# Shaping a nanobody against a RelE/ParE toxin

The target is a RelE/ParE family toxin from a Campylobacterales toxin-antitoxin system. The site combines a strand near its N terminus, the following loop and neighbouring helices.

Target sequence: MWSIDFVNQKAVDEFLGIPKNIRSRLTHIFELLKIQGNQLGEPHTKSLQDGFFEIRAKSSEGIARSIYCYQKGKQILILISVVKKKDKLPKSIMQIAKYRLKEFENGNN

Starting nanobody: QVQLVESGGGVVQPGRSLRLSCAASGFTFDVIQMGWYRQAPGKQRELVARILSNGYTKNYADSVKGRFTISRDNSKNTMYLQMNSLKPEDTAVYYCAAISLNSPGDEYDHWGQGTQVTVSS

Predicted complex (target, then binder):
């Protein structure tokens, strides 16, 4: 079974700030990821570039997106979560995700 | 039923050490963050230390940096606080807290009952 971990405190705070109904739907997809790991795909997850993946969850309150990556030891690492009505992920979100992963890997040496 | 049980509190002399433990049980969801908070009489509850489930991300209050160390054993759902060089101002009730990924009752924050730490001659 895979683990769900957050890259840093900001990633935790972002997730907890998601409206409750959207957050619950997002957590359901996390449970699927814990079971299926990197075998989970569309429509629940979307492969992005460079080993990054996206989870989308929606409700009447809006749409949340979480960017994550797979790490050694069956770890799913949540890098950033945002709530948006738009379909397109801004480049700044991916840049933050990459930065956070790099900081995590540097501190995990 | 979700439970957090603190242990390891007591009365000690200044300069001595204590190790607090917090055992988490009854969680059906991942516990993504755990932390220690303390409250002295007549004061607000304050964060002492917190640790993420990733095992590496830790935060400490300035007043305890260099003296206290938080750690976590995810296989046992247990968190520890090693308290060295204790001072009278560390006297407080220490509470364990946990944040879970999902809580059916809208209870994402979970709290223990607290353990007394008293530092005096």
């Amino acid at each position: 079974m895979w683990s769900i971990d957050f890259v840093n405190q900001k990633a935790v705070d972002e997730f907890l700030g998601i409206p409750k109904n959207i957050r619950s739907r997002l957590t359901h997809i996390f449970e699927l990821l814990k079971i299926q790991g990197n075998q989970l795909g569309e429509p629940h997850t979307k492969s992005l570039q460079d080993g990054f993946f996206e989870i989308r969850a929606k409700s009447s309150e809006g749409i949340a997106r979480s960017i994550y990556c797979y790490q050694k030891g069956k770890q799913i690492l949540i890098l950033i979560s945002v709530v948006k009505k738009k379909d397109k992920l801004p480049k700044s979100i991916m840049q933050i995700a990459k930065y956070r992963l790099k900081e995590f890997e540097n501190g995990n040496n | 039923q979700v439970q957090l049980v603190e242990s390891g509190g007591g009365v000690v002399q200044p300069g001595r050490s204590l190790r607090l433990s917090c055992a988490a049980s009854g969680f059906t969801f991942d516990v993504i963050q755990m932390g220690w908070y303390r409250q002295a009489p007549g004061k607000q509850r304050e964060l002492v230390a917190r640790i993420l489930s990733n095992g590496y991300t830790k935060n400490y209050a300035d007043s305890v940096k260099g003296r206290f160390t938080i750690s976590r054993d995810n296989s046992k759902n247990t968190m520890y606080l090693q308290m060295n060089s204790l001072k009278p101002e560390d006297t407080a009730v220490y509470y364990c807290a946990a944040i879970s990924l999902n809580s059916p009752g809208d209870e994402y924050d979970h709290w223990g009952q607290g353990t007394q730490v008293t530092v005096s001659s």

All structures and binding outcomes here are computed predictions, not measurements. Numbering runs sequentially along each chain, without an antibody scheme, and CDR1 to CDR3 are the nanobody's binding loops. Each mutant is compared with the parent, the best design so far.

## CDR2 and its neighbours

Binder Ser53 hydrogen-bonds to target Asp5, while Asn102 in CDR3 grazes target Thr27. Do Ser53Gly and Asn102Pro make the binder stickier?

Prediction: No, less sticky. Pro102 rests against Thr27, but Gly53 loses the Asp5 bond, and binder Asn54 loses its bond to the target's Val7 backbone. The missing hydroxyl may matter, though either swap could be responsible.

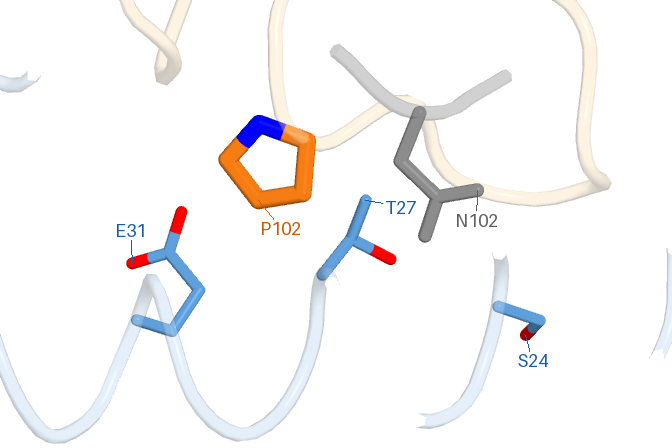
Asn102Pro beside target Ser24, Thr27 and Glu31, with the old side chain gray, the new one orange and target residues blue. In every panel, a dashed line is a polar contact in that particular model; some don't hold up in repeat predictions, and the text doesn't count them.

Binder Thr57 lies against Asn8 in the target's loop. Does Thr57Leu improve complementarity?

Prediction: No, binding worsens sharply. The mutant has no reliable pose, so its contacts are unknown. A larger, wholly nonpolar side chain may fit poorly beside this polar residue.

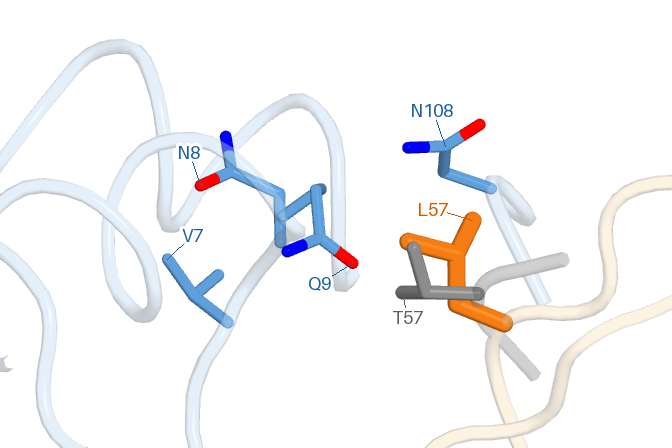
Thr57Leu with target Val7, Asn8, Gln9 and Asn108.

Gln33 in CDR1 hydrogen-bonds to target Gln9. Is binding lost with Gln33Glu?

Prediction: Yes, it declines steeply, and the binder's placement becomes uncertain. Glutamate keeps glutamine's shape but adds a charge and cannot donate a hydrogen bond, either of which could spoil the pairing.

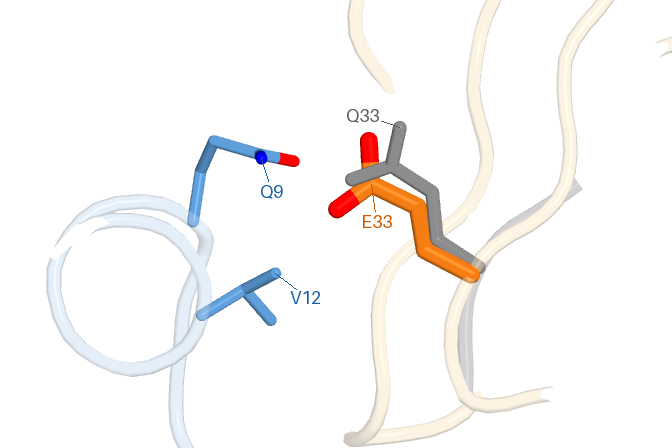
Gln33Glu laid onto the parent's pose, with target Gln9 and Val12.

Binder Ser53 offers its hydroxyl to target Asp5. Does the Ser53Gln mutant bind more tightly or more loosely than the parent?

Prediction: More loosely. Gln53 only brushes target Ile4 and Asp5. Binder Asn54 loses its bond to target Val7, and binder Tyr56 stops packing against target Phe104. Glutamine is polar but probably too long here.

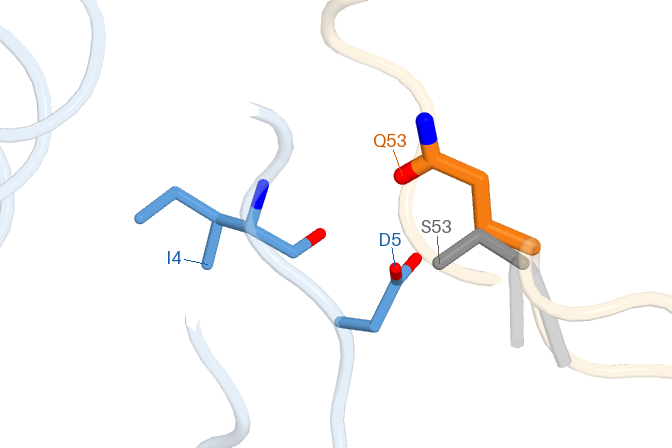
Ser53Gln with target Ile4 and Asp5.

## CDR1, CDR3 and the helical face

Phe29 in CDR1 makes no consistent target contact. If Phe29Ser were made, would binding suffer?

Prediction: No, it would improve, and this mutant becomes the parent. Ser29 merely grazes target Glu31, but in CDR3 the Gly105 backbone gains a hydrogen bond to target Arg23, and Asp106 settles against target Leu16. The benefit may be indirect, through a shift in how the loops sit.

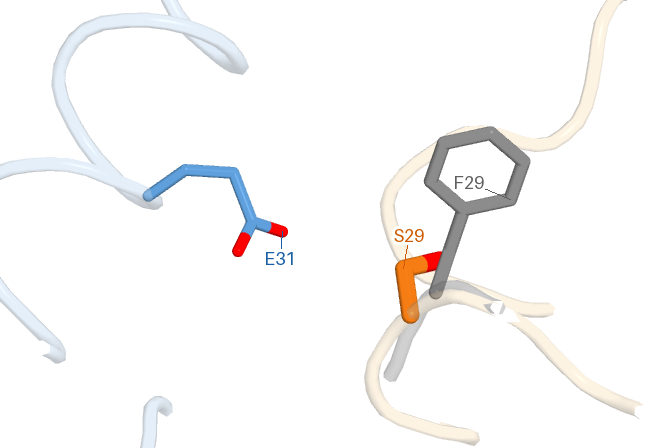
Phe29Ser with target Glu31.

Binder Asp30 packs against target Lys34, forms a salt bridge with it and hydrogen-bonds to the target's Ile4 backbone. Does Asp30Ser make the binder stickier?

Prediction: Yes, stickier, and the swap is kept. Ser30 hydrogen-bonds to Lys34. Binder Leu101 trades packing against target Thr27 for a backbone hydrogen bond, while Gly105 loses its bond to target Arg23. These contacts do not clearly explain the gain. Removing a negative charge that lies near target Glu31 in the starting design may help.

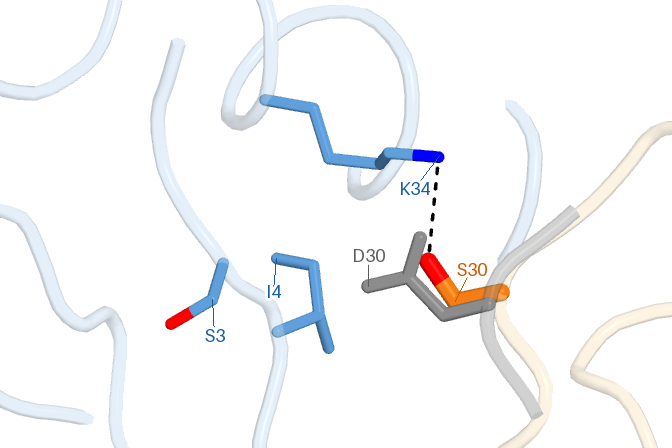
Asp30Ser with target Ser3, Ile4 and Lys34.

In CDR3, the Ser103 backbone bonds to target Arg23, and Asp106 now lacks any lasting contact. Do Ser103Asn and Asp106Thr improve complementarity?

Prediction: Yes, binding improves, and both swaps carry forward. Asn103 keeps the backbone bond, and Thr106 brushes target Leu16. Binder Gly105 regains its Arg23 bond, and binder Arg50 gains one to target Gln9. A neutral residue may suit nonpolar Leu16 better, but neither swap is tested alone.

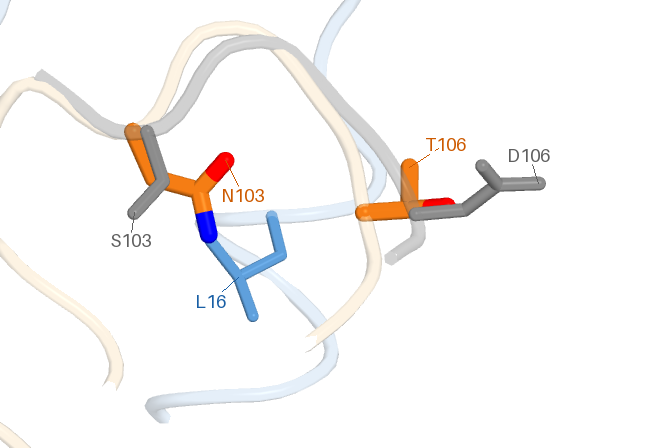
Ser103Asn and Asp106Thr with target Leu16.

Binder Ser30 bonds to target Lys34, and the binder's Gly105 backbone to target Arg23. Is binding lost with Ser30Thr and Gly105Gln?

Prediction: Yes, it declines. Thr30 keeps the Lys34 bond and binder Leu101 gains a backbone bond to target Thr27, but Gln105 holds no steady contact. Glycine's flexibility may help the loop reach Arg23, although the threonine could also contribute to the decline.

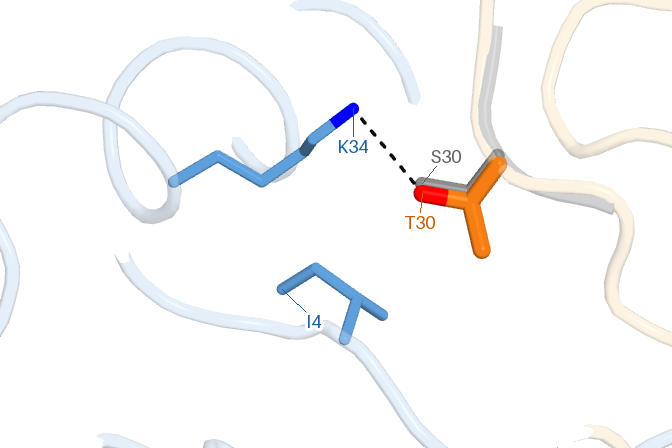
Ser30Thr with target Ile4 and Lys34.

## The target's strand and its flanks

In CDR2, Ser53 still hydrogen-bonds to Asp5 on the target's strand. Does Ser53Tyr bind more tightly or more loosely than the parent?

Prediction: Far more loosely. The ring lies against target Ser3 and Asp5 without the serine's bond. Binder Asn54 gains a backbone bond to Asp5 but loses its bond to target Val7, suggesting that the bulk displaces CDR2.

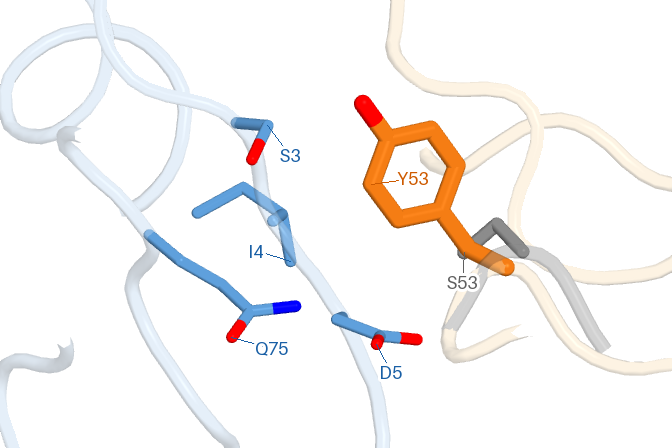
Ser53Tyr with target Ser3, Ile4, Asp5 and Gln75.

Binder Asn54 hydrogen-bonds to the backbone of target Phe6 and Val7 and rests against target Phe104. If Asn54Tyr were made, would binding suffer?

Prediction: Yes, severely. Tyr54 packs against target Ser3 and Asp5 instead. CDR3 gains contacts with target Thr27 and Leu16, while its Gly105 loses the Arg23 bond. The likely cost is the compact amide, whose paired backbone bonds tyrosine does not reproduce.

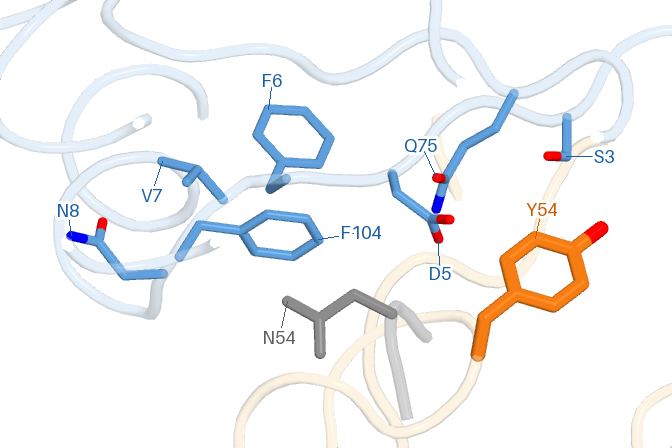
Asn54Tyr with target residues including Asp5, Phe6, Val7 and Phe104.

Over in CDR3, Asn102 skims target Thr27, and the Asn103 backbone bonds to target Arg23. Do Asn102Gly and Asn103Pro make the binder stickier?

Prediction: No, less sticky. Gly102 still skims Thr27 and binder Pro104 meets target Ser24, but binder residues 103 to 105 all lose their backbone bonds to Arg23. Glycine loosens a backbone and proline restricts it, so together they probably reshape the loop.

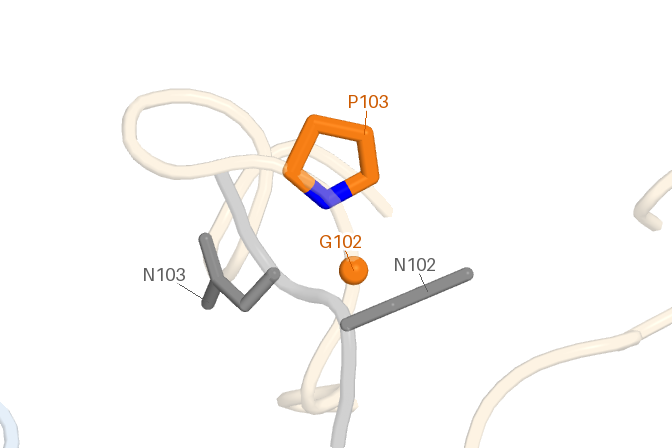
Asn102Gly and Asn103Pro, with the parent laid onto the mutant's pose and no target residue near enough to draw.

Binder Tyr56 leans on target Phe104 and Asn108, and binder Thr57 on target Asn8. Do Tyr56Ser and Thr57Ser improve complementarity?

Prediction: No, binding worsens. Ser56 only grazes Phe104, and Ser57 only grazes target Asn8 and Gln9. Binder Asn54 loses its Val7 bond and Phe104 packing, though binder Ile32 gains contact with target Phe15. The two smaller side chains probably leave this patch underfilled.

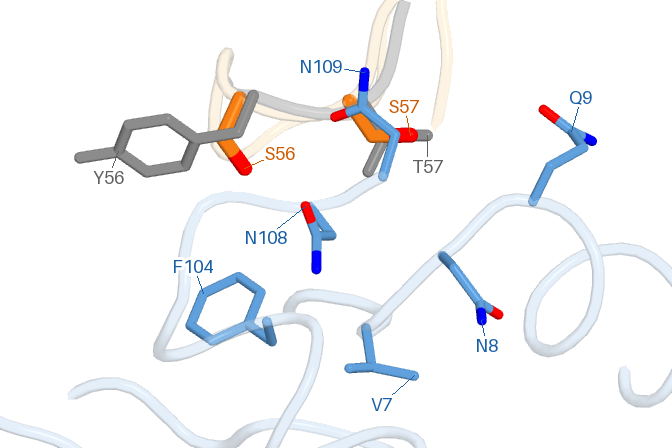
Tyr56Ser and Thr57Ser with target residues including Asn8, Gln9, Phe104 and Asn108.

Binder Ser53 is a neutral hydrogen-bond partner for target Asp5. Is binding lost with Ser53Glu?

Prediction: Yes, it declines greatly. Glu53 presses its negative charge close to that of Asp5, so repulsion is a likely cause. Binder Arg50 also loses its bond to target Gln9, and binder Tyr56 its packing against target Phe104.

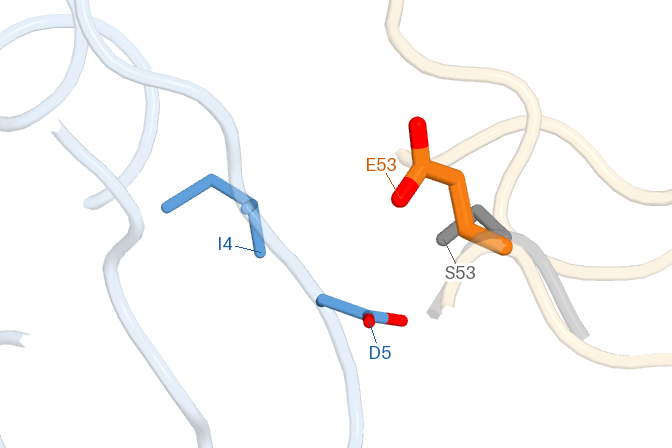
Ser53Glu with target Ile4 and Asp5.

Binder Leu52 nestles against target Asn8, Gln9 and Val12. Does Leu52Trp bind more tightly or more loosely than the parent?

Prediction: Much more loosely. No dependable pose emerges to show new contacts. Tryptophan is plausibly too large for the space that leucine fills.

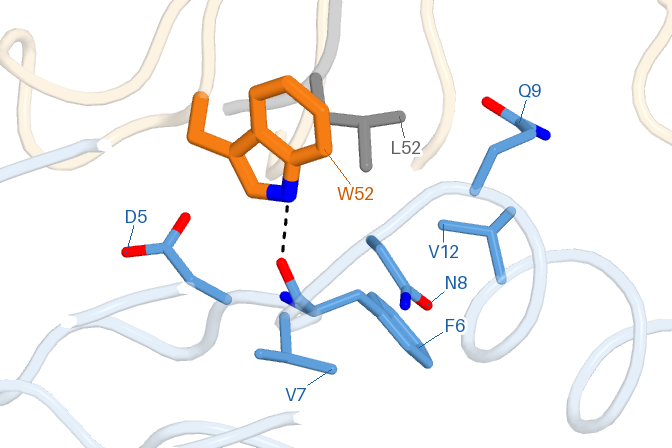
Leu52Trp with target Asp5 through Gln9 and Val12.

## CDR1 with the other loops

Binder Ser30 hydrogen-bonds to target Lys34, while binder Thr106 lightly touches target Leu16. If Ser30Asp and Thr106Asp restored the starting aspartates, would binding suffer?

Prediction: Yes, it would. Asp30 recovers its Lys34 salt bridge and its bond to the target's Ile4 backbone. Asp106 brushes target Leu16 and Gly17, and binder Gly105 loses its bond to target Arg23. This fits the earlier preference for serine at 30, though each swap's share is unknown.

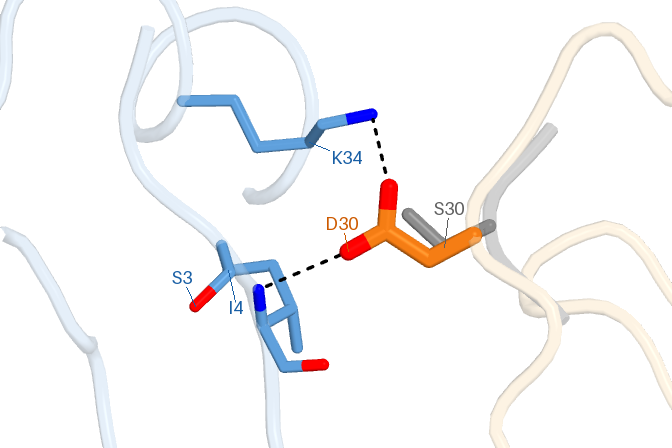
Ser30Asp with target Ser3, Ile4 and Lys34.

Binder Ile32 sits against target Phe6, and binder Ser53 bonds to target Asp5. Do Ile32Val and Ser53Arg make the binder stickier?

Prediction: No, far less sticky. Val32 still meets Phe6, and Arg53 forms a salt bridge with Asp5. However, binder Asn54 loses both bonds to the target's backbone, and binder Ser30 loses its bond to target Lys34. Crowding by arginine would fit the other large swaps at 53, but a cost from valine cannot be excluded.

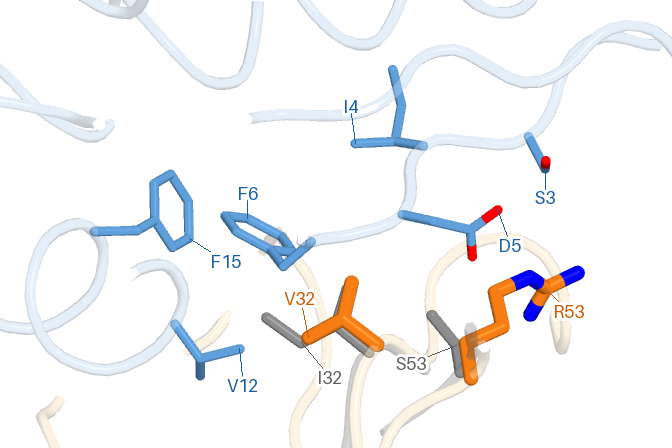
Ile32Val and Ser53Arg with target residues including Asp5, Phe6, Val12 and Phe15.

## The whole interface

The best design carries Phe29Ser, Asp30Ser, Ser103Asn and Asp106Thr. It is predicted to bind far better than the start, with a confidently modelled interface.

Final nanobody: QVQLVESGGGVVQPGRSLRLSCAASGFTSSVIQMGWYRQAPGKQRELVARILSNGYTKNYADSVKGRFTISRDNSKNTMYLQMNSLKPEDTAVYYCAAISLNNPGTEYDHWGQGTQVTVSS

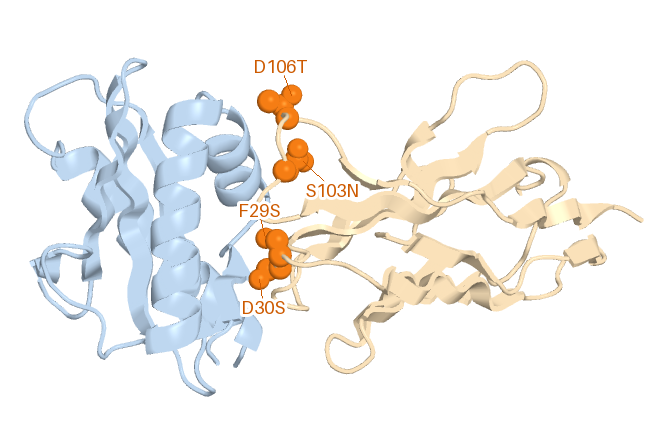
The final complex, with the target pale blue, the binder pale orange and side chains that differ from the start as orange spheres.

The predictions favor a closely fitted CDR2: a small hydroxyl at 53 for target Asp5, a compact amide at 54 for the target's Phe6 and Val7 backbone, and leucine at 52 and threonine at 57 against target Asn8. Binder Tyr56, changed only in a pair, supplies a ring for target Phe104. Neutral Gln33 meets target Gln9, as does binder Arg50.

On the helical face, they favor serines at 29 and 30, Asn103 together with Thr106, and a CDR3 backbone that presents residues 103 to 105 to target Arg23. Binder Ile32, Ile99 and Leu101 cover nonpolar target residues including Phe6, Phe15, Leu16 and Phe30, although no mutant isolates their contribution.

The predictions argue against bulky replacements at 52 to 54, leucine at 57, negative charge at 30, 33 or 53, and swaps that pull the CDR3 backbone off Arg23. An added salt bridge does not guarantee better predicted binding, so judge each swap by what happens to its neighbours too.